A nanobody against the UPF0457 protein GTNG_2792

The surface covered by this nanobody lies where an exposed strand runs alongside a helix in GTNG_2792, a UPF0457 protein from Geobacillus thermodenitrificans. The strand offers backbone hydrogen bonding, and the helix presents both hydrophobic and polar side chains. All structures and binding outcomes described here were predicted by computation, not measured.

Target sequence: MMSGIKVEKLNDKLVISWLLSKIEVPISDIVKVTFDDTYGGEEKTAIRIGTPYGATDRLVILTHSNTYILFTTDAISIKNKIFSFINEQLQQK

Starting nanobody, numbered sequentially along its chain: QLQLVESGGGLVQAGGSMRLSCAASRNSDFDYLGWHRQAPGKQRELVAKIQGGGTNYADSVKGRFTISRDNTKNTVYLQMNSLKVEDTAVYYCAALSSYEVELYWGQGTQVTVSS

This is the structural model for those sequences.
């Protein structure tokens, strides 16, 4: 059974997992996480993760290096986890 | 886009006081407002924050620094008293919104404490 997109924090990295693939993004590189996929017109060059179908939402992760578009039914949960990871990073010694 | 602009830094003698300001270019609902600093050759560190209605301070500044905000001016302040040479750093304002998760940083303002 294939699972959806999962995110976790590993040290200073956001790890995005889908199927057998993992993408690591430095948390310090994250600029914005939003549902608005019209941001900056970069959607054509974005790294797309997940399978877009009618029940999925789009979660956009803008970083200094790349834009990631996640197609997921768990967009709010993933957004909240990323918020928590950024918050943890800000409070590190 | 929303911008944070720090001001109030400069040269001050040890034992003195200084107030930093961080003005947001428009009203926004931030979950996190904080001051961070980076001394030469060191990593950026949290100095003080306002989050969820509470405040928190680094141990090295407790009792000397006070963070506050004025929502009518979209401004957060850092009052720094009893300054020490080791407080010398570039001070950055940070704001984190939760609905659209977005982290904003100011450009930084230099604080130099001379003995």
């Amino acid at each position: 059974m294939m699972s959806g997109i999962k995110v976790e924090k590993l040290n200073d990295k956001l790890v995005i997992s889908w199927l057998l693939s993992k993408i690591e993004v430095p948390i310090s590189d994250i600029v914005k996480v939003t549902f608005d996929d019209t941001y900056g017109g970069e959607e054509k060059t974005a790294i797309r993760i997940g399978t877009p179908y009618g029940a999925t939402d789009r979660l956009v992760i803008l970083t200094h290096s790349n834009t990631y578009i996640l197609f997921t039914t768990d967009a709010i949960s993933i957004k909240n986890k990323i918020f928590s990871f950024i918050n943890e990073q800000l409070q590190q010694k | 886009q929303l911008q944070l602009v720090e001001s109030g830094g400069g040269l001050v003698q040890a034992g003195g006081s200084m107030r930093l300001s961080c003005a947001a270019s428009r009203n926004s609902d931030f979950d996190y407002l904080g001051w961070h600093r980076q001394a030469p050759g060191k990593q950026r560190e949290l100095v003080a924050k306002i989050q969820g209605g509470g405040t928190n301070y680094a141990d090295s500044v407790k009792g000397r620094f006070t963070i506050s905000r004025d929502n009518t001016k979209n401004t957060v302040y850092l009052q720094m008293n009893s300054l020490k040479v080791e407080d010398t750093a570039v001070y950055y304002c940070a704001a984190l919104s939760s609905y659209e998760v977005e982290l904003y940083w100011g450009q930084g303002t230099q604080v130099t404490v001379s003995s």

At the start, the binder's CDR3 loop paired with the strand at target Val31 and Val33, while all three CDRs and several framework residues met the helix between target Lys79 and Gln91. Each trial was compared with the reference, the best design up to that point.

Trial 1, p.Glu102Arg in CDR3, was predicted to be tolerated, and the reference stayed. The glutamate had formed a salt bridge with target Lys32. Arginine lay against target Val31 and Lys32, bringing like charges together. New framework contacts with target Lys93 may have offset that cost.

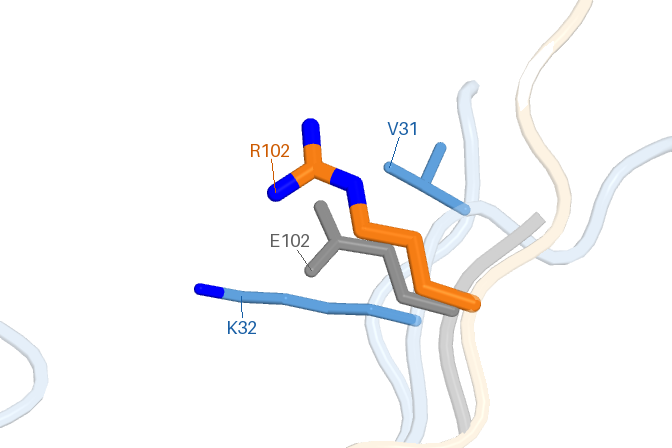
The p.Glu102Arg swap beside target Val31 and Lys32, with the old side chain gray, the new one orange and the target residues blue. These views use one predicted model apiece and draw its polar contacts as dashes; the text counts only contacts that most of the models share.

In trial 2, p.Val101Pro gave a far poorer predicted binder. This CDR3 valine had made a backbone hydrogen bond with target Val33 and nestled among target Val33, Lys79 and Phe83, bridging strand and helix. The variant could not be placed reliably. Proline restricts the backbone, which may have been unsuitable in this particular sequence.

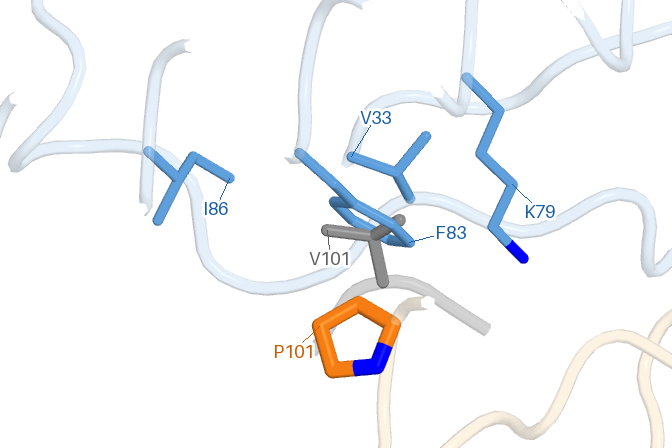
The p.Val101Pro swap with target Val33, Lys79, Phe83 and Ile86.

Trial 3 combined p.Gln51Thr + p.Val101Leu and was computed to be unfavorable. In CDR2, Gln51 had hydrogen-bonded to target Asn87 and Gln91, whereas the shorter threonine merely rested against the latter. Leucine kept contact with target Phe83 but lost the bond to the strand, and the binder shifted. Either swap could have been responsible.

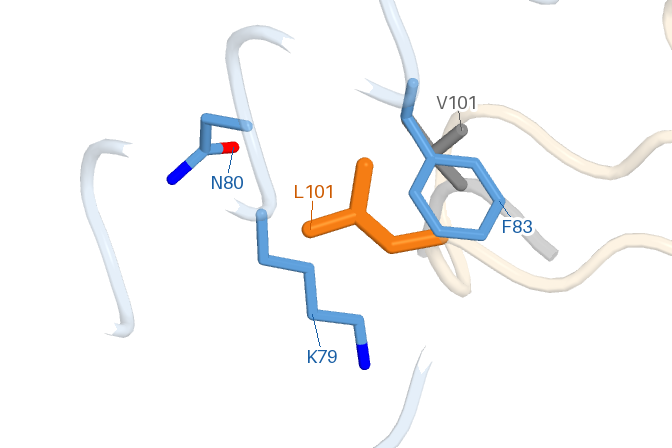
The p.Val101Leu swap near target Lys79, Asn80 and Phe83, with the old binder overlaid on the new pose.

The predicted effect of p.Leu103Val, in trial 4, was neutral, and it was not kept. This CDR3 position retained its backbone bond to target Val31, while its side chain traded target Leu90 for Ile86. One hydrophobic contact apparently stood in for another.

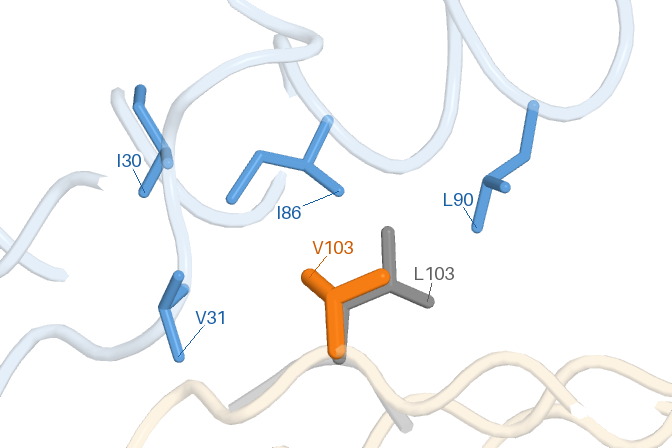
The p.Leu103Val swap with target Ile30, Val31, Ile86 and Leu90.

With p.Leu96Trp in trial 5, the nanobody was far less likely to bind, by the model. The CDR3 leucine had sat against target Phe83 and Ile86. No dependable pose emerged with tryptophan, suggesting that its large ring system did not fit against the helix.

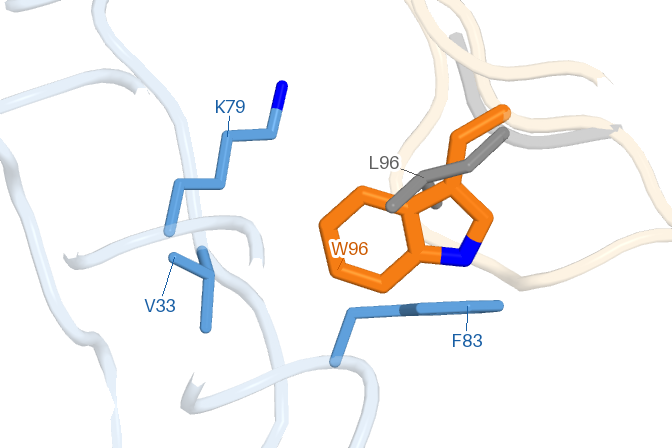
The p.Leu96Trp swap near target Val33, Lys79 and Phe83, with the old binder overlaid on the new pose.

Trial 6, p.Ser28Gly + p.Glu102Ser, was predicted to be damaging. Binder position 28, in CDR1, had no consistent target contact in either form. Ser102 replaced the salt bridge to target Lys32 with a hydrogen bond, and nearby loop residues lost bonds to target Lys79 and Thr34. These losses or glycine's flexibility could have contributed.

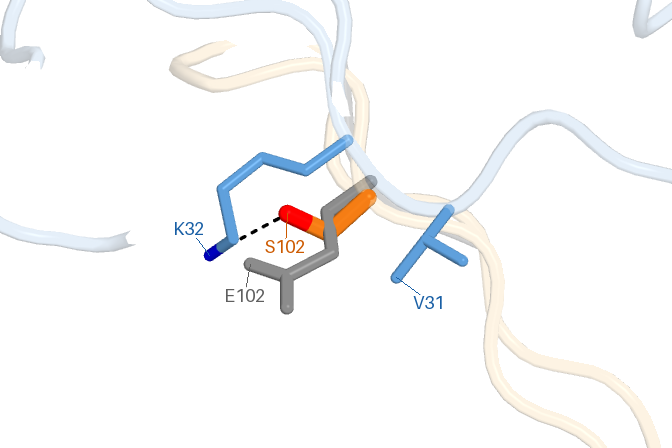
The p.Glu102Ser swap beside target Val31 and Lys32.

Trial 7, p.Tyr99Glu + p.Glu100Pro in CDR3, was predicted to be advantageous and became the reference. Binder Tyr99 had made a backbone hydrogen bond to target Lys79, which Glu99 only grazed. Pro100 still lay against target Lys32 and Thr34, but without the glutamate's salt bridge and hydrogen bond. Lost contacts do not explain a gain. Proline may have held the loop in a suitable shape, although neither swap was tested alone.

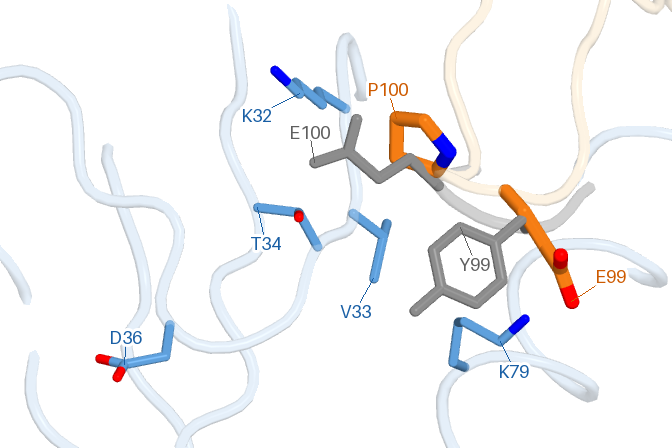
The p.Tyr99Glu + p.Glu100Pro swaps with target Lys32, Val33, Thr34, Asp36 and Lys79.

In trial 8, p.Asp31Asn + p.Glu102Ser had a slightly positive predicted effect, and both swaps were carried forward. In CDR1, asparagine met target Phe83 as aspartate had. Binder Glu102 had by now been touching target Lys32 without a salt bridge, and serine only brushed target Val31 and Lys32. The glutamate may therefore have been more dispensable than in trial 6, or a neutral amide may have better suited the aromatic ring.

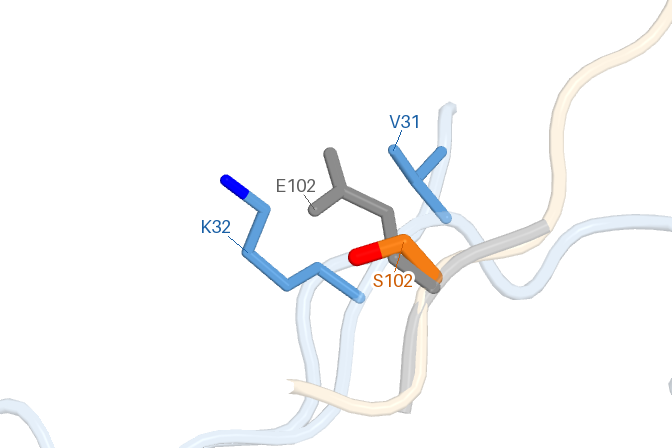
The p.Glu102Ser swap with target Val31 and Lys32.

Trial 9, p.Gln51Thr + p.Glu99Tyr, produced a poorer predicted binder. Threonine gave up the hydrogen bonds to target Asn87 and Gln91. The restored tyrosine lay against target Thr34 and Phe35 and hydrogen-bonded to them, but binder Leu103 lost its backbone pairing with target Val31. Both threonine variants had now fallen behind, suggesting a need for reach at position 51, though each carried a second swap.

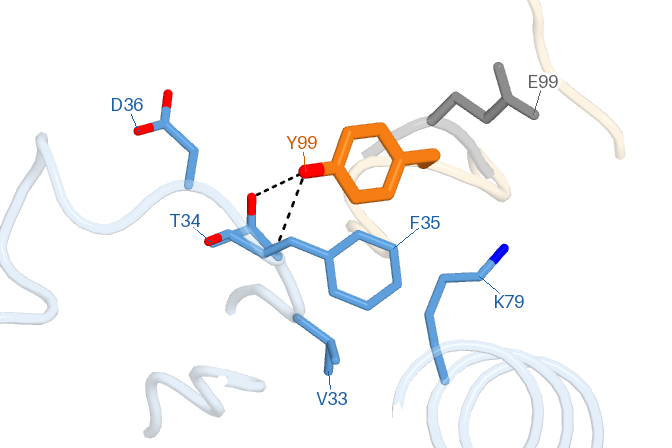
The p.Glu99Tyr swap with target Val33, Thr34, Phe35, Asp36 and Lys79.

For trial 10, p.Tyr32Phe + p.Val101Pro was computed to be neutral, leaving the reference in place. In CDR1, phenylalanine preserved the tyrosine's contact with target Leu90. Pro101 kept the valine's packing and a backbone bond with target Val33, presumably through its carbonyl, since proline has no amide hydrogen. The contrast with trial 2 points to sequence context, perhaps the neighboring Pro100.

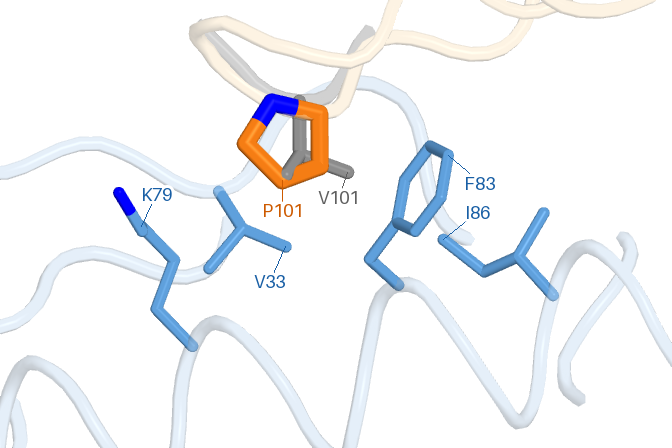
The p.Val101Pro swap among target Val33, Lys79, Phe83 and Ile86.

Trial 11 introduced p.Ser98Tyr in CDR3, which was predicted to be tolerated and was not retained. Like serine, tyrosine touched target Phe83, and it added a hydrogen bond to target Asn80. Surface hydrogen bonds compete with water, which may be why this one brought no evident benefit.

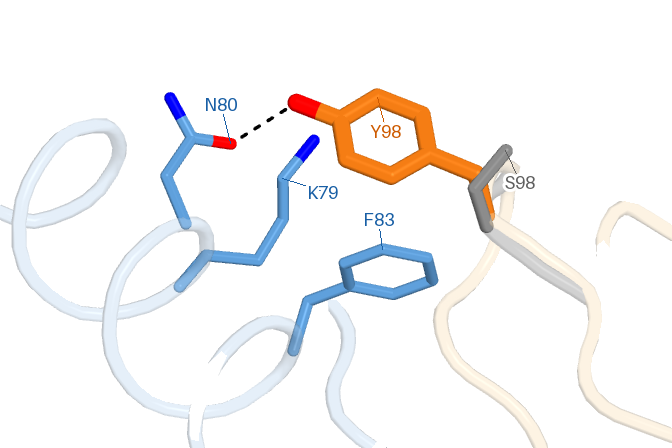
The p.Ser98Tyr swap with target Lys79, Asn80 and Phe83.

In trial 12, p.Asn56Asp made the nanobody more likely to bind, by the model, and entered the reference. Neither residue at this CDR2 position made lasting contact with the target, so the contacts leave the gain unexplained. The added negative charge might have acted at a distance or influenced the binder's own loop.

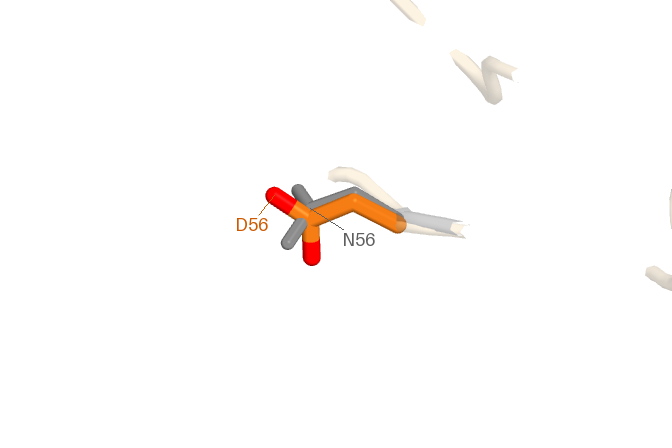
The p.Asn56Asp swap, with no target residue near enough to be drawn.

Trial 13, p.Val101Ile, gave an about equally good predicted binder, and valine stayed. Isoleucine preserved the backbone bond and the fit among target Val33, Lys79 and Phe83, although some helix contacts elsewhere lapsed. Unlike leucine, it shares valine's branching at the beta carbon, which may have helped it occupy the same site.

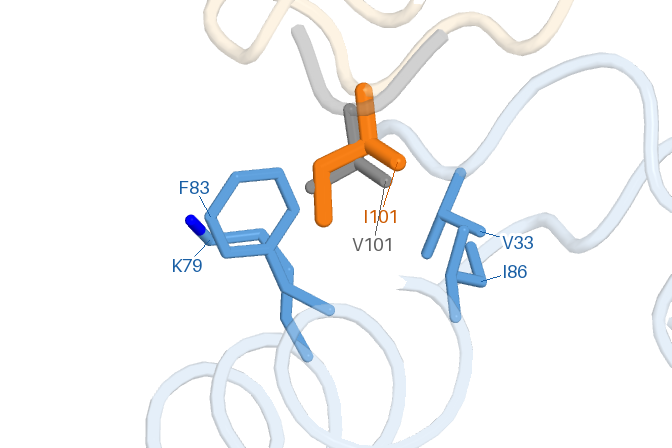
The p.Val101Ile swap with target Val33, Lys79, Phe83 and Ile86.

The p.Gln51Glu swap of trial 14 was computed to be slightly unfavorable. Glutamate still hydrogen-bonded to target Asn87 and Gln91. The binder's framework lost contacts with target Gln92 and Lys93, while its N terminus reached target Tyr39. A carboxylate is costlier to strip of water than an amide and cannot donate hydrogen bonds, which may account for the small penalty.

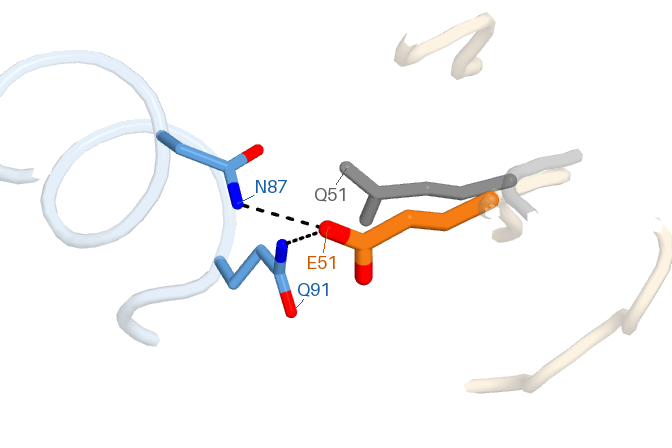
The p.Gln51Glu swap beside target Asn87 and Gln91.

In trial 15, p.Gln51Glu + p.Ser102Phe had a strongly negative predicted effect. Glutamate bonded to target Asn87 but no longer to Gln91, and phenylalanine pressed against target Val31 and Lys32, which serine had hardly reached. Binder Leu96 parted from target Leu90, and the same framework contacts were lost as in trial 14. Since glutamate alone had cost little, the bulky phenylalanine, by itself or in combination, probably caused the larger decline.

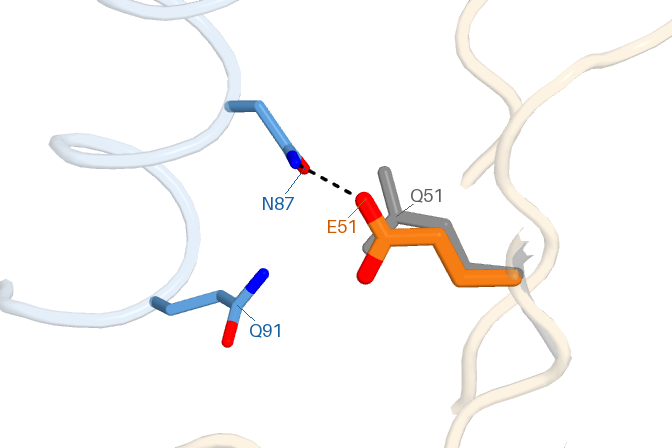
The p.Gln51Glu swap near target Asn87 and Gln91, with the old binder overlaid on the new pose.

The best design overall was that of trial 12, carrying p.Asp31Asn + p.Asn56Asp + p.Tyr99Glu + p.Glu100Pro + p.Glu102Ser. It was a far better predicted binder than the start, and its interface was modelled with confidence.

Final sequence: QLQLVESGGGLVQAGGSMRLSCAASRNSDFNYLGWHRQAPGKQRELVAKIQGGGTDYADSVKGRFTISRDNTKNTVYLQMNSLKVEDTAVYYCAALSSEPVSLYWGQGTQVTVSS

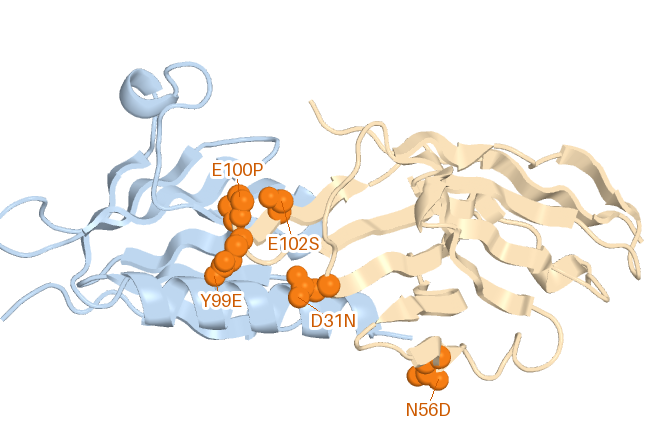
The whole final complex, with the target pale blue, the binder pale orange and the side chains that differ from the start as orange spheres.

For this target, the predictions favored a CDR3 whose positions 101 and 103 paired with the backbone of target Val33 and Val31. Modest hydrophobic side chains suited the binder's core contacts: leucine at 96, valine or isoleucine at 101, and leucine or valine at 103. Together with an aromatic residue at binder position 32 and framework His36 and Trp105, they covered target Phe83, Ile86 and Leu90. Glutamine was the preferred residue at binder position 51, where its neutral amide reached target Asn87 and Gln91.

Around that core, the predictions favored binder Glu99 with Pro100, Asp56 on its own and, slightly, Asn31 with Ser102, none of which added direct contacts. They disfavored tryptophan at 96, glutamate at 51 (mildly alone, strongly with phenylalanine at 102), and the combinations containing threonine at 51, leucine at 101 or glycine at 28. Proline at 101 was a risk, predicted to be severely damaging in one background and tolerated in another.